# Editing a minibinder against a Bacillaceae NrdH-redoxin

Target sequence, NrdH-redoxin (possibly a single domain of the protein): MKIELFTQDGCPPCEFLKNYLKEMNASYIEYNVSKDETAKKRMMFELDSFSTPTLIIDDEIIRGVQMEQIDAALQKR

Starting minibinder, 73 residues: PSERELERRNIELVYRLTDDPEIRRRMIEAVRKMSRLRLARAAQKMLRQALESGGMNPETFLSMLEFYVERNQ

Backbone model:
Amino acid sequence: MKIELFTQDGCPPCEFLKNYLKEMNASYIEYNVSKDETAKKRMMFELDSFSTPTLIIDDEIIRGVQMEQIDAALQKR
Amino acid sequence: PSERELERRNIELVYRLTDDPEIRRRMIEAVRKMSRLRLARAAQKMLRQALESGGMNPETFLSMLEFYVERNQ
């Protein structure tokens, strides 16, 4: 399972998701769009997302703190 | 809604997103460049996502908006 999390500087919901993923023992790759221009462009134009957090679990794009959707995707592990 | 009405609504969303006068001015300038119906709907989607996220960093969002305008010229 591949998990990617798009974040930004000063993003409390992003910090919540990072802590949640750690608690679930789910490894993830973080992309900070405040510091990573390529990640910002990918989030905007490949994922059609214009806010953080944005989460990709395998091929499923989850925009915002959508815990039911996140949990369902994680259960496929 | 007409293109003019969508632009007006998008400008209202900018006011809700940030109180910083310079960032606000630049966001409004970008919104006015996105007045065609397809672009006005895109701007609305971007602004609503930023507001629903619990407060997107205004400078980061402005750079996204300006880049979107640049790509669609």
């Amino acid at each position: 399972m591949k998990i990617e999390l798009f974040t930004q500087d000063g993003c409390p919901p992003c910090e919540f998701l990072k802590n949640y993923l750690k608690e679930m023992n789910a490894s993830y790759i973080e992309y900070n769009v405040s510091k990573d221009e390529t990640a910002k462009k990918r989030m905007m134009f490949e994922l059609d997302s214009f806010s953080t957090p944005t989460l990709i679990i395998d091929d499923e794009i989850i925009r915002g703190v959508q815990m039911e959707q996140i949990d369902a995707a994680l259960q496929k592990r | 809604p007409s293109e003019r009405e969508l632009e007006r609504r998008n400008i209202e969303l900018v006011y809700r997103l940030t109180d910083d006068p310079e960032i606000r001015r630049r966001m409004i300038e970008a919104v006015r460049k996105m007045s065609r119906l397809r672009l006005a709907r895109a701007a609305q989607k971007m602004l609503r996502q930023a507001l629903e996220s619990g407060g997107m960093n205004p400078e980061t969002f402005l750079s996204m908006l300006e880049f979107y305008v640049e790509r669609n010229q």

The site combined a target helix bearing Lys40, Lys41, Met43, Met44 and Phe45 with loops bearing Gln8, Asp48, Phe50 and Ser51. Binder helix 4 lay against the target helix through Ser63, Met64, Phe67, Tyr68 and Arg71, with Met64 and Tyr68 also reaching target Phe50. On binder helix 3, Lys45 formed a salt bridge with target Asp48, while Met46 and Gln49 met target Phe50. Met56, in a binder loop, rested against target Gln8 and Ser51.

Every structure here was modeled, and every binding outcome was predicted from those models rather than measured. Each variant was made from the baseline, the best design up to that point, and compared with it.

## Helix 1 and the end of helix 4

Asn10 to Phe, in binder helix 1, was predicted to destabilize the complex severely and was dropped. Asn10 had no consistent contact with the target, and the phenylalanine variant could not be placed reliably. A bulky ring may have disturbed the binder's own fold, but the contacts did not establish a cause.

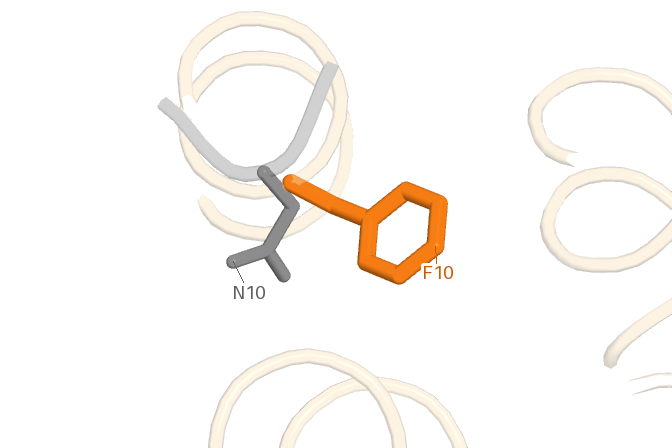
Asn10 to Phe, with the old side chain gray and the new one orange; target residues, blue in close-ups, are too distant to appear here. Here and below, any dashes link polar atoms that lie close in one sampled model; the text follows the consensus of the predictions, so the two can differ.

Arg71 to Glu, near the end of helix 4, was predicted to stabilize the complex and entered the baseline. Both side chains leaned on target Phe45, so the contacts alone did not explain the gain. A negative charge plausibly suited a target helix carrying Lys40 and Lys41 better than a positive one did.

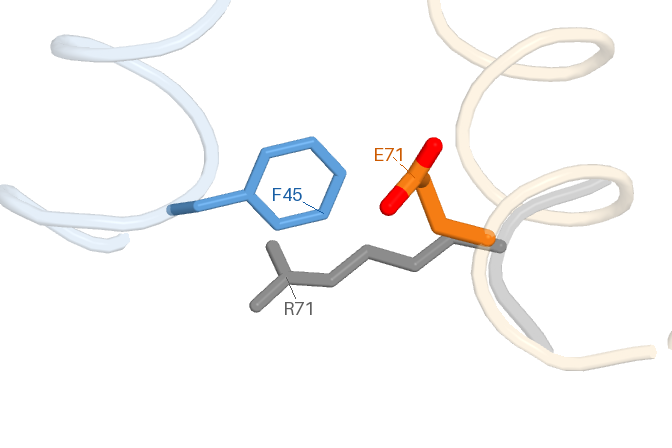
Arg71 to Glu, beside target Phe45.

## The binder loop and the interface margins

With Met56 to Thr, in the loop between helices 3 and 4, the design was predicted to bind worse, so methionine stayed. Its long, flexible side chain had lain against target Gln8 and Ser51. Threonine has less reach, but the variant's modeled position was too uncertain to show which contacts survived.

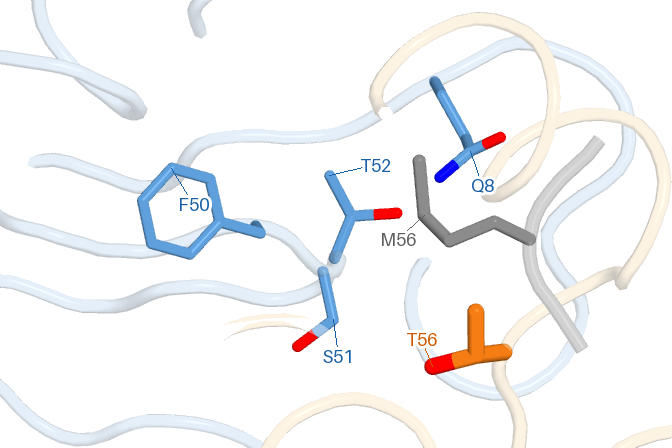
Met56 to Thr, with target Gln8, Phe50, Ser51 and Thr52.

Phe61 to Leu, in helix 4, left predicted binding about the same and was not kept. The ring had only grazed target Phe50, and leucine made no lasting target contact. Elsewhere, binder Lys45 settled against target Phe50 and binder Thr60 gained a hydrogen bond to target Gln8, without a net benefit.

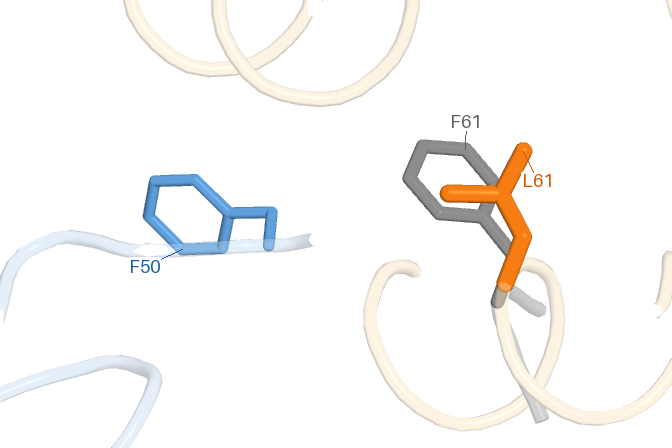
Phe61 to Leu, near target Phe50.

The variant carrying Ser35 to Ala, in helix 2, was predicted to bind better and became the baseline. Neither residue held a contact with the target, but a hydrogen bond appeared between binder Thr60 and target Ser34. Alanine favors helices more than serine does, so it may have steadied the scaffold and indirectly adjusted how helix 4 was presented.

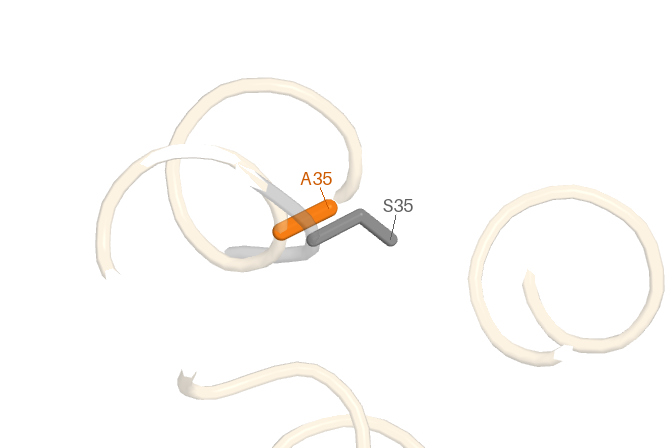
Ser35 to Ala, with no target residue near enough to draw.

## Facing the target helix and the Phe50 loop

Phe67 to Ile, in helix 4, was predicted to stabilize the complex greatly and was carried forward. In the preceding baseline, the ring had rested on target Lys40 and Met44. Isoleucine fitted among target Glu37, Lys41, Met44 and Phe45, and binder Glu71 gained a salt bridge to target Lys41. Lysine and glutamate have nonpolar stems beneath their charged tips, and a compact aliphatic side chain probably nestled against these more easily than a rigid ring.

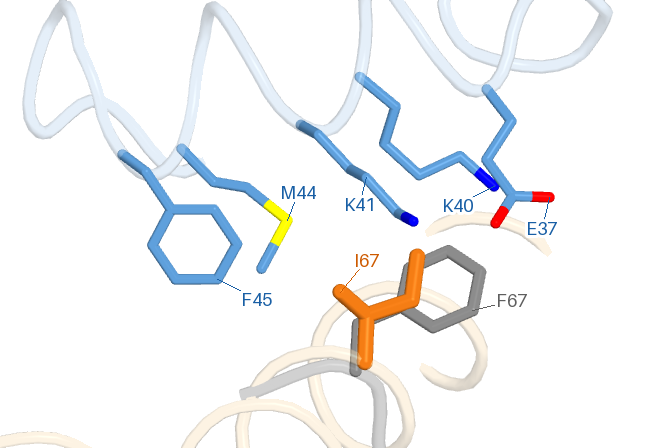
Phe67 to Ile, among target Glu37, Lys40, Lys41, Met44 and Phe45.

Gln49 to Leu, in helix 3, gave a variant predicted to bind much worse, and it was discarded. Glutamine had both touched target Phe50 and hydrogen-bonded to its backbone. Leucine, whose side chain cannot form hydrogen bonds, kept neither interaction, and binder Lys45 also lost its contact with that phenylalanine.

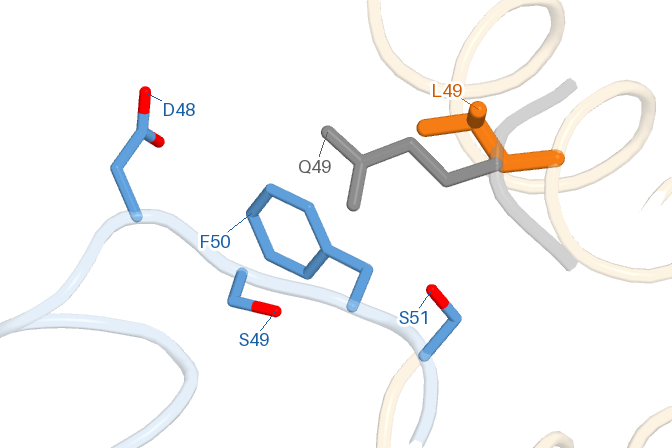
Gln49 to Leu, opposite target Asp48, Ser49, Phe50 and Ser51.

Gln49 to Asp made little difference to predicted stability, and the baseline kept glutamine. In the model, aspartate preserved both the contact with target Phe50 and the bond to its backbone, while binder Lys45 added a hydrogen bond to the backbone of target Asp48. Set beside leucine, this suggested that a polar group able to engage the loop's backbone mattered more than side-chain length.

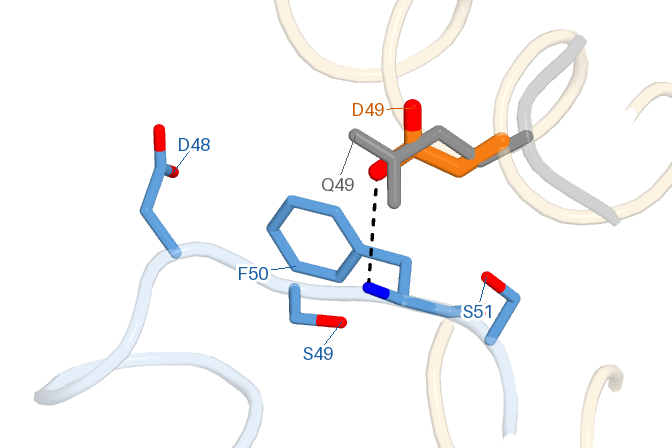
Gln49 to Asp, with the target loop from Asp48 to Ser51.

Back on helix 4, Ile67 to Tyr was predicted to destabilize the complex strongly, so isoleucine remained. Tyrosine still touched target Lys41, Met44 and Phe45 and added a hydrogen bond to that lysine. However, the contact with target Glu37 disappeared, as did the salt bridge from binder Glu71 to target Lys41. The new bond apparently could not offset the cost of bringing back a large ring.

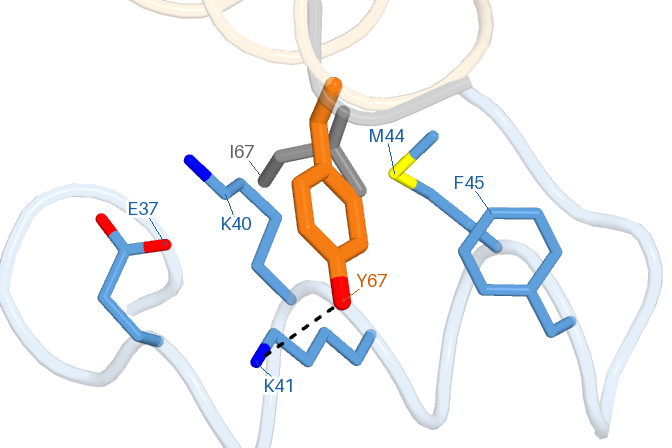
Ile67 to Tyr, against target Glu37, Lys40, Lys41, Met44 and Phe45.

## Helix 2 and the edge near target Gln8

After Arg26 to Glu, in helix 2, predicted binding was essentially unchanged, and the edit was not retained. Neither side chain engaged the target in a sustained way, which probably explained why the charge reversal was tolerated.

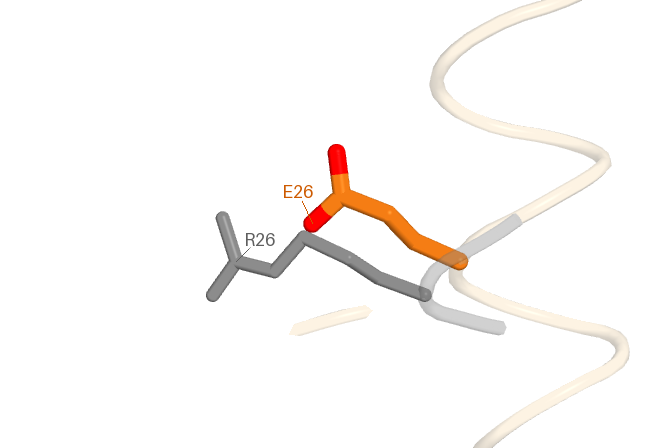
Arg26 to Glu, with no target residue within drawing range.

Asn57 to Phe, in the binder loop, was predicted to make the design bind far worse and was set aside. A backbone hydrogen bond between binder Asn57 and target Gln8 gave way to contact between phenylalanine and target Gly10. Binder Thr60 also switched its hydrogen bond from target Ser34 to target Gln8. The bulky residue seemed to have pulled this polar edge into a less favorable arrangement.

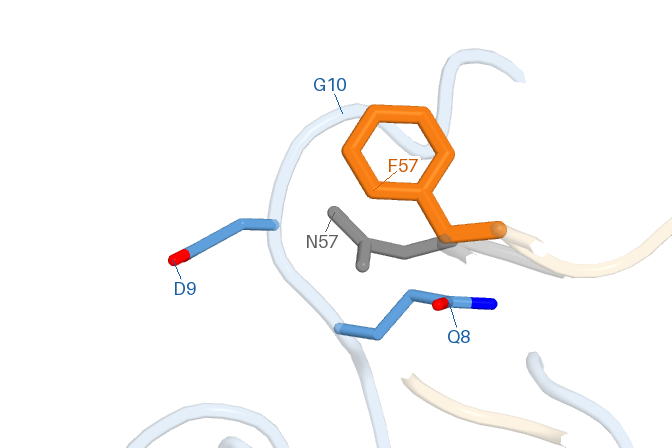
Asn57 to Phe, beside target Gln8, Asp9 and Gly10.

## The middle of helix 4

For Ile67 to Arg, the prediction was a much less stable complex, and the baseline stood. Arginine retained isoleucine's contacts with target Lys41, Met44 and Phe45 and formed a salt bridge with target Glu37, but it also brought its positive charge close to that lysine. Repulsion may have added to a problem of shape, since phenylalanine, tyrosine and arginine are all larger than isoleucine and all fared much worse.

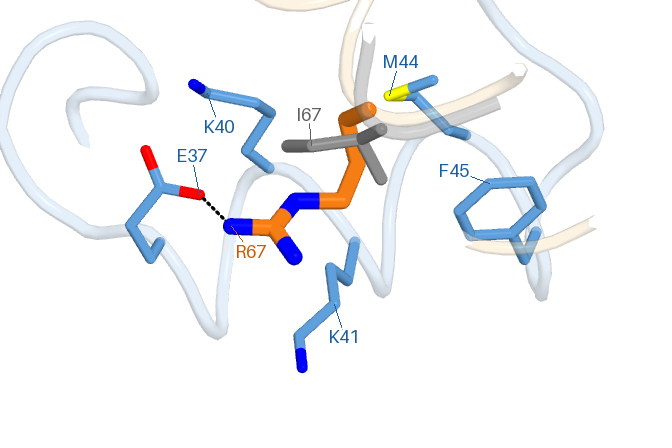
Ile67 to Arg, with target Glu37, Lys40, Lys41, Met44 and Phe45.

Met64 to Trp, one helical turn earlier, was predicted to destabilize the complex heavily and was not adopted. Methionine had occupied a largely nonpolar patch formed by target Lys40, Met43, Met44 and Phe50. No dependable binding arrangement emerged with tryptophan. Its rigid double ring was probably too large for a space that a flexible chain could follow.

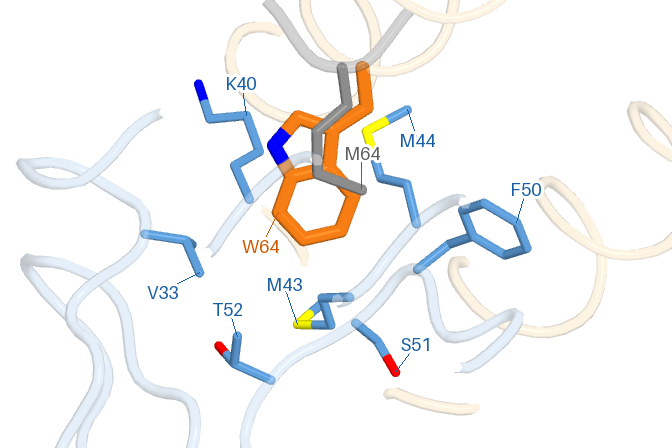
Met64 to Trp, with nearby target residues including Lys40, Met43, Met44 and Phe50.

## The binder loop and the start of helix 4

Met56 to Thr, repeated on a baseline that now included Ala35 and Ile67, was predicted to bind about equally well and was not kept. Methionine's contacts with target Gln8 and Ser51 shrank to a glancing touch on the glutamine. Because the same edit had been unfavorable earlier, its cost appeared to depend on the rest of the binder.

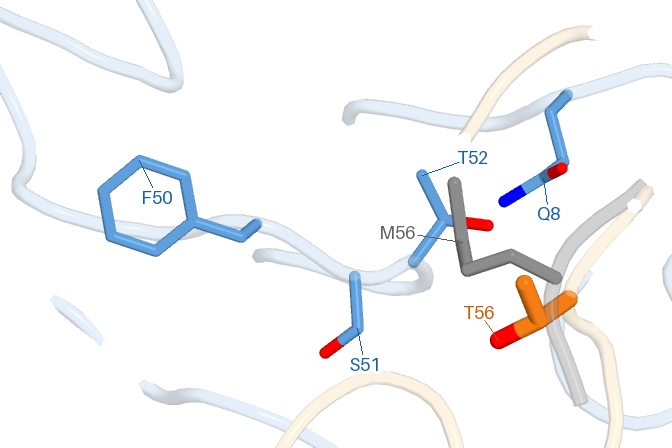
Met56 to Thr on the later baseline, with target Gln8, Phe50, Ser51 and Thr52.

Thr60 to Ser, early in helix 4, was predicted to destabilize the complex sharply, so threonine stayed. It had pressed against target Val33 and hydrogen-bonded to target Ser34, whereas serine merely brushed target Gln8. Serine keeps the hydroxyl but lacks the methyl group, which probably both supplied nonpolar contact and helped aim the hydrogen bond.

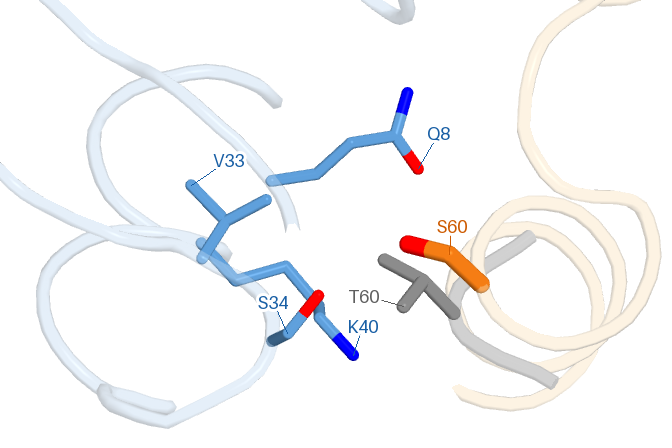
Thr60 to Ser, with target Gln8, Val33, Ser34 and Lys40.

## The target lysines and the binder scaffold

With Glu71 to Trp, near the end of helix 4, the variant was predicted to bind worse and was dropped. Tryptophan maintained contact with target Phe45 but could not replace the salt bridge to target Lys41. Arginine, glutamate and tryptophan had all reached that phenylalanine, so negative charge was the likeliest source of glutamate's advantage.

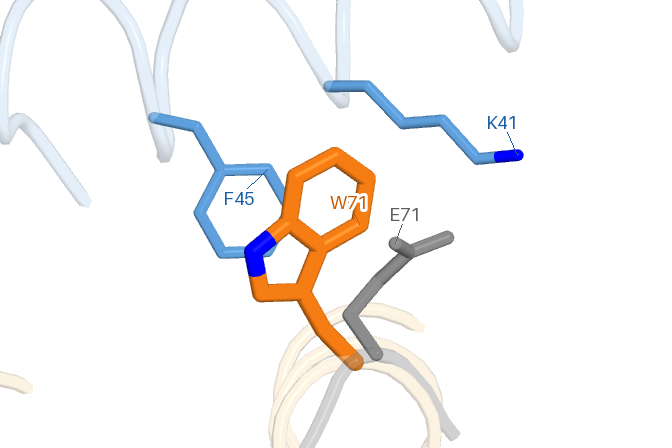
Glu71 to Trp, beside target Lys41 and Phe45.

Ser63 to Thr, also in helix 4, was predicted to destabilize the complex, and serine was retained. Both residues hydrogen-bonded to target Lys40, and binder Gly55 even gained a backbone hydrogen bond to target Gln8. The contacts therefore did not account for the loss.

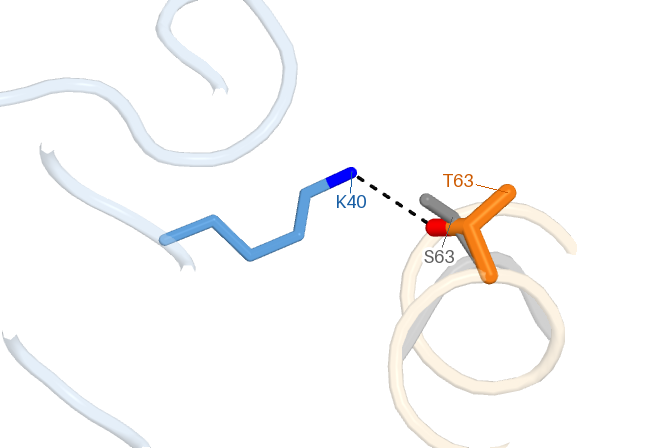
Ser63 to Thr, next to target Lys40.

Ala30 to Ser, in helix 2, had no appreciable effect on predicted binding and was left out. Neither residue made persistent contact with the target. The preference for alanine over serine at binder position 35 thus did not extend to this part of the helix.

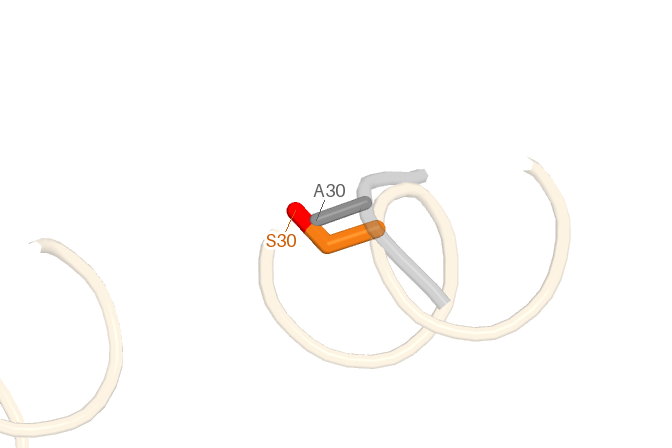
Ala30 to Ser, with no target residue close enough to show.

## The whole interface

The best design carried Ser35 to Ala, Phe67 to Ile and Arg71 to Glu. It was predicted to bind far better than the starting design, and its interface was modeled with confidence.

Final sequence: PSERELERRNIELVYRLTDDPEIRRRMIEAVRKMARLRLARAAQKMLRQALESGGMNPETFLSMLEIYVEENQ

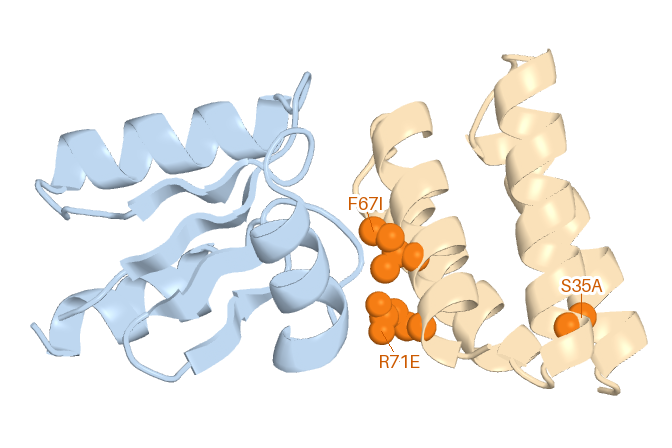
The final complex, with the target pale blue, the binder pale orange and the side chains that differ from the start as orange spheres.

The predictions favored a nonpolar center of moderately sized side chains on binder helix 4: flexible Met64 against target Met43, Met44 and Phe50, and compact Ile67 among target Glu37, Lys41, Met44 and Phe45. Binder Met46 and Tyr68 also covered target Phe50, and binder Lys45 paired with target Asp48, although these positions were never edited.

Around that center, the predictions favored well-placed polar groups on the binder. These were acidic Glu71 for target Lys41, small Ser63 for target Lys40, Thr60 for target Val33 and Ser34, Asn57 beside target Gln8, and glutamine or aspartate at position 49 for the backbone of target Phe50. Away from the interface, alanine was preferred to serine at binder position 35.

The binder edits to avoid, by the same predictions, were large aromatic residues at positions 10, 57, 64, 67 and 71, arginine at 67 or 71, and leucine in place of the hydrogen-bonding residue at 49. Even a single methyl group, removed at position 60 or added at 63, weakened predicted binding.